The target was DNA polymerase III subunit chi.

Target sequence: MARVDFYHLQKSSLEDALPQLLTKALKAGARVVVVAASEDRVEDLNVLLWSGGDGWLPHGSALDGHAADQPVWLTANPADNPNDATILALTEGMDSPLVATIPRTLDLFNGHDPVAVEAARARWKTRREAGHTLHYWQQTNEGRWVEKARQASEDTGEDGPGPNVG

Starting binder sequence: MTEEEAREVKYALLILPQKDSVRENEEIKSKIEELMEILANNFYGVKYGKPDPDAEIYLKRLLKAVKEGKPYLTEEELKKYGIINQ

Here is the predicted structure of the unmutated complex.
Amino acid sequence: MARVDFYHLQKSSLEDALPQLLTKALKAGARVVVVAASEDRVEDLNVLLWSGGDGWLPHGSALDGHAADQPVWLTANPADNPNDATILALTEGMDSPLVATIPRTLDLFNGHDPVAVEAARARWKTRREAGHTLHYWQQTNEGRWVEKARQASEDTGEDGPGPNVG
Amino acid sequence: MTEEEAREVKYALLILPQKDSVRENEEIKSKIEELMEILANNFYGVKYGKPDPDAEIYLKRLLKAVKEGKPYLTEEELKKYGIINQ
């Protein structure tokens, strides 16, 4: 049982959001494994992270080696966790058996693609049925992330004050 | 410098900031960031302005230190290998 955060990428692209999320994770002392769709996409992200965030984001992939030392590990193998990550980042519709064991998953999906959105809804249903805590994020027109939905482990995901007693 | 050598340098630069003595020394941290930018430019396709003509000399010195088995270089070793100034 884990926490899964779904990021509906519309105002921000993956190239905008991923470095920001990784920066926050590393500042919190977490280690991250990032699952990409192919080795070509791993290399694209490798190049991206050289210039991402508000400073250098230490990262590596299989070509870099030294997996156990990497704060951010980029991989196309969905079962790969060689850096003892506590955060799993899924990109571009990827799934991973590590969702069941890593405490927190970030599911970043293309909000401009209706097929990707429907696939993300299917993953939401699967995670809910597995008993994970779920959070769903979208951006305002100004680019601020706001939580649009939540699923607690027990019921409807409604976490606000109780109903009006009157 | 070969791709494999560039990756060894990347690893050395990854490890250096994790040492306590380097983490609190702003001169060394600034030099490490400069070397990362040069490595990124030359081997990873990240573009920036005019390259420093001395930059490859520093990267080759760091690579020499790594090949001699010192990926956790102290300030004294960085000076010995000519990676930073006195």

All structures and binding outcomes were estimated by computation, and none was measured.

With R7Y/Q18F/A40L/V46R, the binder was predicted to bind about as well as the starting design. Binder Y7 rested against target L63 and D64 but lacked the arginine's hydrogen bond to the L63 backbone and its salt bridge to D64. Binder F18 reached target P58 and P71, and binder L40 covered target W50 and S51, while binder R46 lost hold of S51. The pose shifted, and gains may have offset losses. The starting design remained the incumbent, the best design so far.

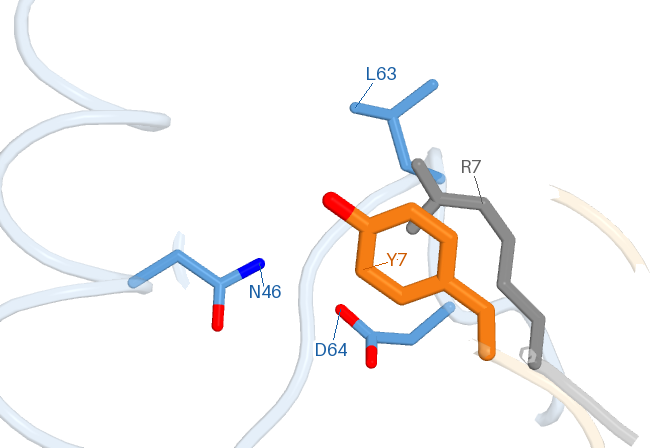
R7Y beside target N46, L63 and D64, with the old side chain in gray, the new one in orange and target residues in blue. These views use one predicted model apiece and draw its polar contacts as dashes; some don't hold up in repeat predictions, and the text doesn't count them.

K10R/L14F/Y44D was, by prediction, a probable impairment. Binder K10 had formed a salt bridge with target D64 and hydrogen bonds to target N46 and the H59 backbone. Binder L14 had lain against target W56, P58 and P71, and binder Y44 against target W50. The variant could not be placed reliably and was dropped. Larger side chains may have fitted poorly, or a carboxylate may have suited the tryptophan less than a ring did.

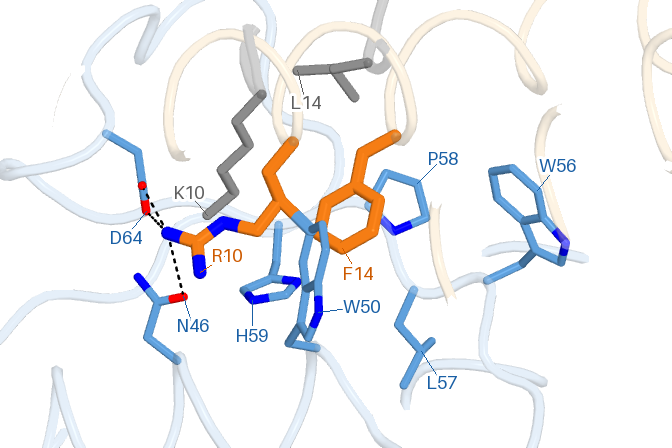
K10R and L14F among target N46, W50, W56, P58, H59 and D64.

For Y11L/Y44F, modelled engagement of the target waned, and the incumbent stood. Y11, on the binder's first helix, had touched target H66 and D69 and hydrogen-bonded to the latter, which a leucine side chain cannot do. Phenylalanine in the binder's loop preserved the ring that had met target W50, making Y11L the likelier cause, although no dependable complex was available to check this.

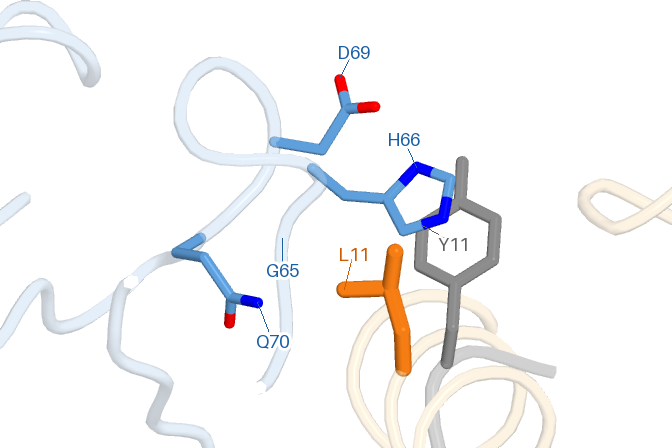
Y11L near target G65, H66, D69 and Q70.

R7W/Y11I was flagged for a predicted loss of affinity and was set aside. It removed two polar links from the binder's first helix: the salt bridge from R7 to target D64 and the hydrogen bond from Y11 to target D69. The new contacts were unresolved, but hydrophobic replacements plausibly made poor partners for these aspartates.

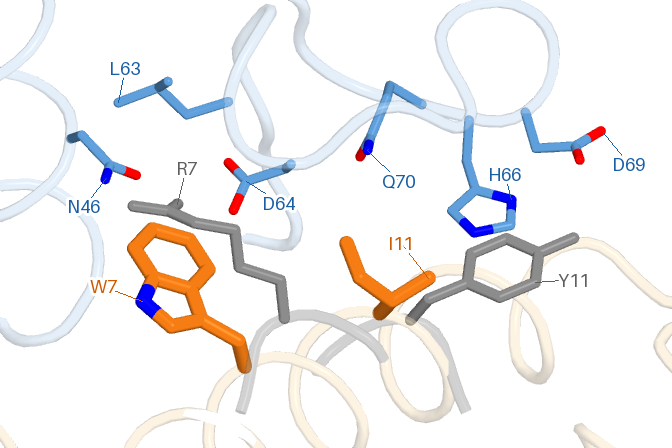
R7W and Y11I with target L63, D64, H66 and D69.

After L14W/Y44F, the computed affinity was higher, and this variant became the incumbent. Binder W14 lay against target W56 and P58, giving up the leucine's contact with target P71. Binder F44 still met target W50, so that contact needed no hydroxyl, and binder Y48 gained a contact with target S51. The broad indole may have covered the tryptophan and proline surface better, though the two mutations were not separated.

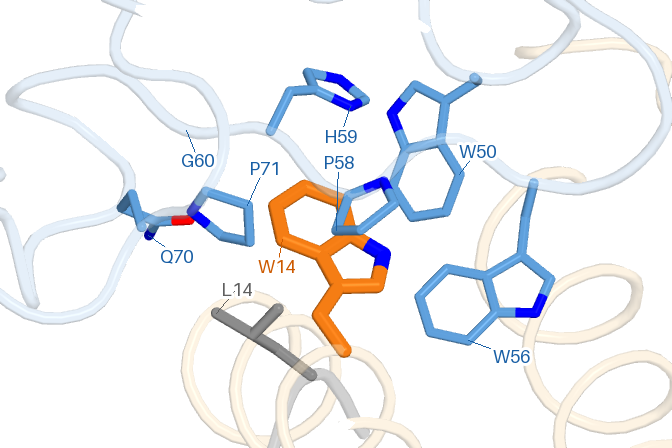
L14W among target W50, W56, P58, H59 and P71.

The predicted verdict on L13W/F44I was that binding worsened sharply, and neither mutation was kept. Binder L13 had only grazed target W56, whereas binder F44 had rested on target W50. No credible binding geometry emerged. Tryptophan may have crowded the first site, or the branched isoleucine may have been a poor substitute for a flat ring at the second.

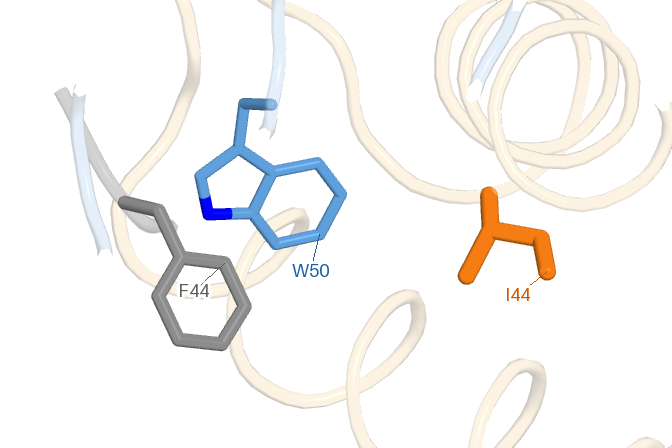
F44I beside target W50, with the variant superimposed on the earlier design's pose.

With Y11E/W14V/M36V, the binder was expected to bind far worse, leaving the incumbent in place. Glutamate put a negative charge where binder Y11 had donated a hydrogen bond to target D69. The valines shortened binder W14, which had covered target W56 and P58, and binder M36, which had spanned target W50 and W56 from the third helix. Repulsion and lost packing were both plausible, but the variant's placement was uncertain.

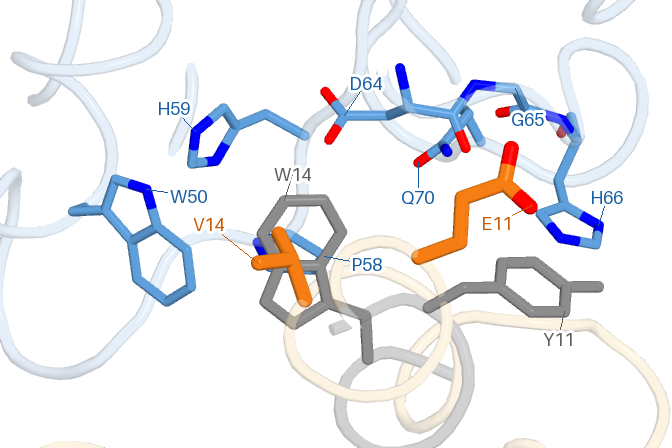
W14V and Y11E, overlaid on the earlier design's pose, near target W50, P58, H59, D64 and H66.

Y11I/W14L amounted to a probable large impairment in the calculations and was discarded. Isoleucine could not reproduce the hydrogen bond from binder Y11 to target D69, and leucine offered target W56 and P58 less surface than binder W14 had. The complex was poorly defined. Since the starting design had accommodated L14, suspicion fell more on Y11I, though both could have contributed.

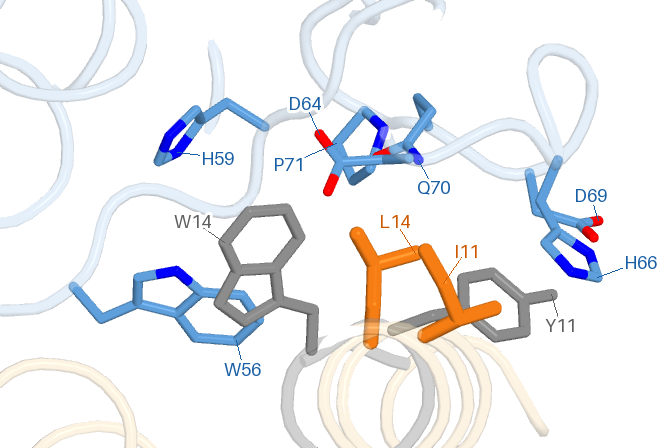
W14L and Y11I with target W56, H66, D69, Q70 and P71.

For E8Q/W14L/L39I/K70L, predicted engagement fell steeply, and the incumbent was retained. Binder E8 had hydrogen-bonded to target H66, binder W14 had covered target W56 and P58, and binder L39 had touched target W50. Binder K70 had no lasting partner on the target. Several contacts may have weakened together, but without a trustworthy structure the loss could not be apportioned.

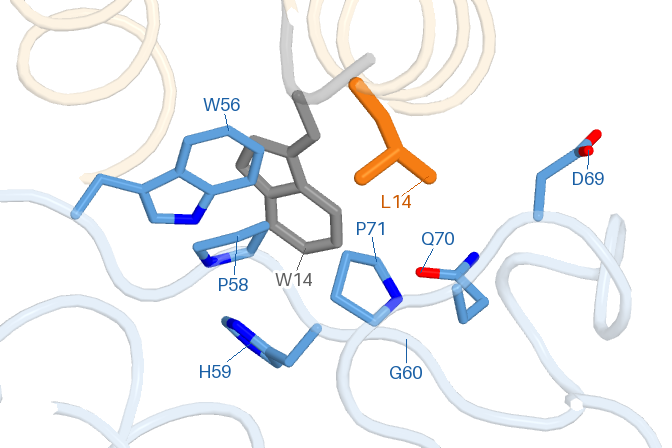
W14L among target W56, P58, H59, Q70 and P71.

Y11H/W14L/I15K/P17W registered a predicted gain in affinity, and all four mutations were carried forward. Binder H11 preserved the tyrosine's contacts with target H66 and D69, including the hydrogen bond. Binder K15 added a salt bridge to D69 where isoleucine had made no stable contact, and binder Q18 bonded to the same aspartate's backbone. Binder W17 covered target W56 and P58, whereas the proline had only brushed W56, and binder L14 lay against target Q70 and P71. The new tryptophan thus appeared to take over the role of W14 from one helical turn away, which could explain why W14L was tolerated here. Binder K10 lost its hydrogen bond to target N46.

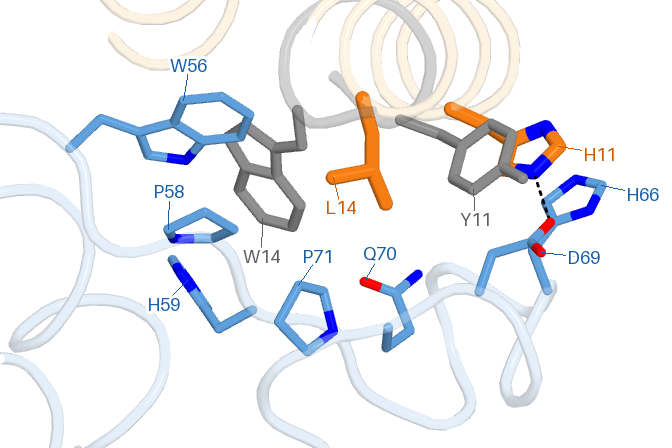
W14L and Y11H with target W56, P58, H66, D69, Q70 and P71.

After R7W/K15H/M36F/A40Y, the expected affinity was far lower, and the variant was rejected. It removed the arginine and lysine through which binder positions 7 and 15 had formed salt bridges to target D64 and D69. It also placed rings where binder M36 and A40 had both met target W50. Lost charge pairing and crowding were reasonable explanations, although the modelling settled on no clear arrangement.

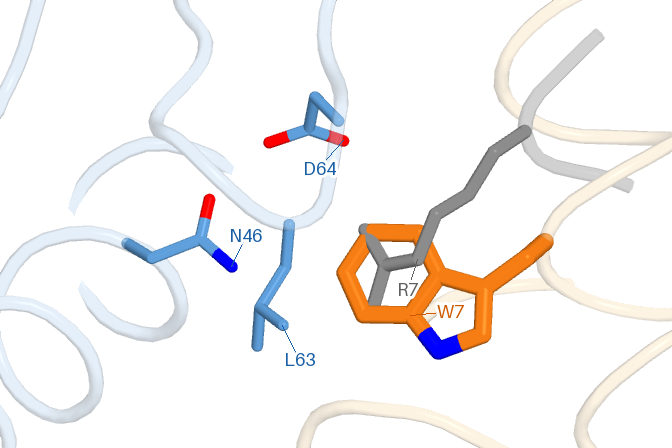
R7W beside target N46, L63 and D64.

The computed verdict on N25D/E33K/I83L was improved binding, making it the incumbent. On the binder's third helix, E33 had leaned on target W56, whereas K33 donated a hydrogen bond to the backbone of target D54. Binder Q18 also gained contact with target P71, and binder Y48 bonded to the backbone of target W50. A positive charge near an aspartate offered the simplest explanation. Binder loop positions 25 and 83 made no persistent target contact before or after, though indirect effects remained possible.

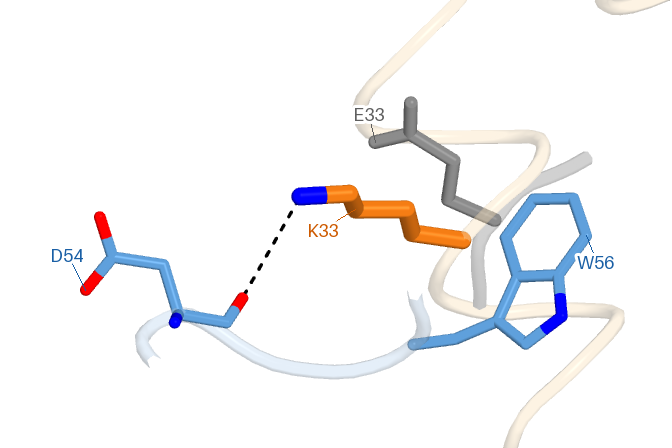
E33K beside target D54 and W56.

With H11Y/W17Y/Q18R/K33Y, the binder was predicted to bind much worse, so the incumbent held. The mutations altered the contacts of binder H11 with target H66 and D69, binder W17 with target W56 and P58, and binder Q18 and K33 with the target backbone at D69 and D54. No reliable pose was found. Tyrosine had served at position 11 earlier, which pointed tentatively to the other three changes.

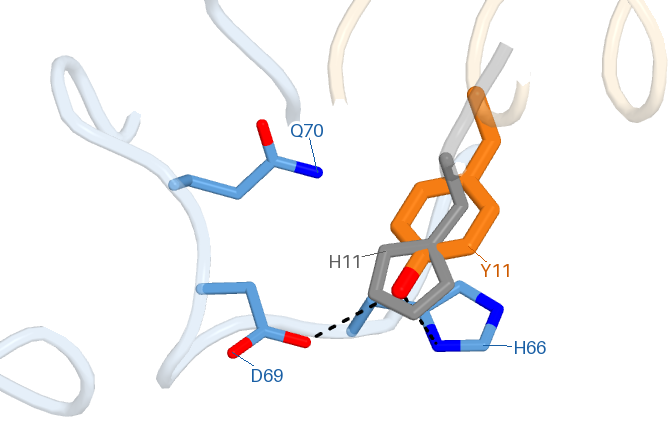
H11Y near target H66, D69 and Q70.

R7A/K10H was flagged for a large predicted affinity loss and was not adopted. Binder A7 no longer reached target L63 or D64. Binder H10 still touched target W50 but lacked the lysine's salt bridge to target D64 and its hydrogen bond to the target H59 backbone. Binder H11 also lost its packing against target D69. Stripping D64 of both positive partners probably accounted for much of the decline.

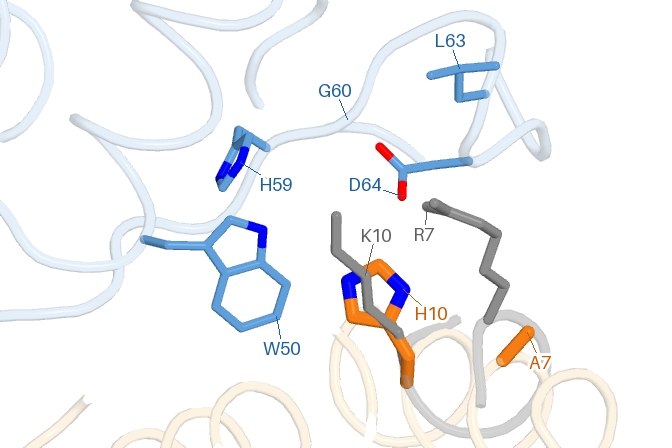
K10H and R7A with target W50, H59, G60, L63 and D64.

After L14Q/K60Q, the modelled affinity was higher, and both mutations were kept. In the incumbent, binder L14 had touched only target P71. Q14 instead lay against target W56 and P58 and hydrogen-bonded to target W56, Q70 and the H59 backbone, while binder Q18 lost its bond to the target D69 backbone. Position 60, on the binder's fourth helix, had no consistent target contact in either form. The gain therefore probably came from the Q14 amide satisfying polar groups in a seemingly hydrophobic site, although that mutation was not tested alone.

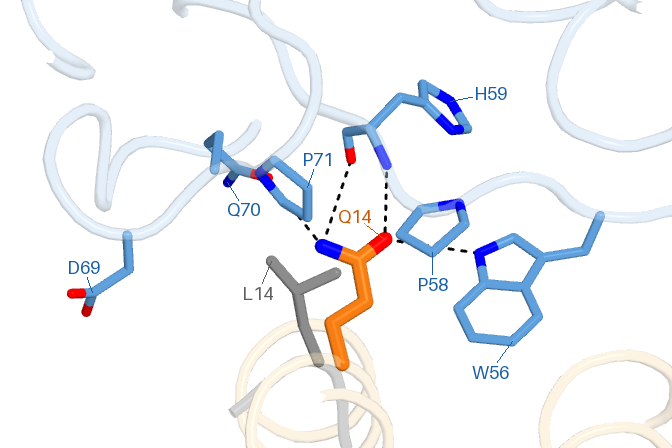
L14Q among target W56, P58, H59, D69, Q70 and P71.

This last variant was the best overall, with a confidently modelled interface and predicted binding far better than that of the starting design. It carried Y11H/L14Q/I15K/P17W/N25D/E33K/Y44F/K60Q/I83L.

Final binder sequence: MTEEEAREVKHALQKLWQKDSVREDEEIKSKIKELMEILANNFFGVKYGKPDPDAEIYLQRLLKAVKEGKPYLTEEELKKYGLINQ

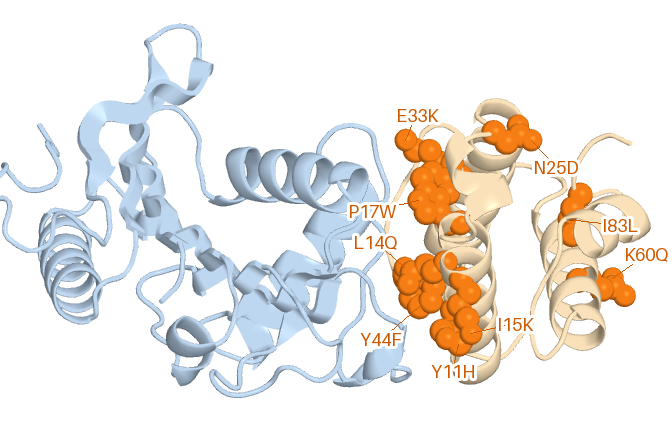
The whole final complex, with the target in pale blue, the binder in pale orange and side chains that differ from the start as orange spheres.

Taken together, the predictions favored a first helix that met the target's aspartates with positive charges and hydrogen-bond donors. Binder R7 and K10 paired with target D64, histidine or tyrosine at binder position 11 bonded to target D69, and binder E8 bonded to target H66. Around target W56 and P58, the preferred arrangement was tryptophan at binder position 17 with glutamine at 14, while binder Q18 rested on target P71. Binder K15 was retained, but its salt bridge was not among the final design's main contacts.

From the third helix and the following loop, the predictions favored lysine at binder position 33 beside target D54, and a nonpolar cluster of binder M36, A40, F44 and V46 around target W50, whose backbone bonded to binder Y48. The changes to avoid, all inferred from combined mutations, were removing both positive partners of target D64, placing an aliphatic or acidic residue at binder position 11, giving up the ring at binder position 44, and removing the binder's tryptophan over target W56 and P58 without supplying another.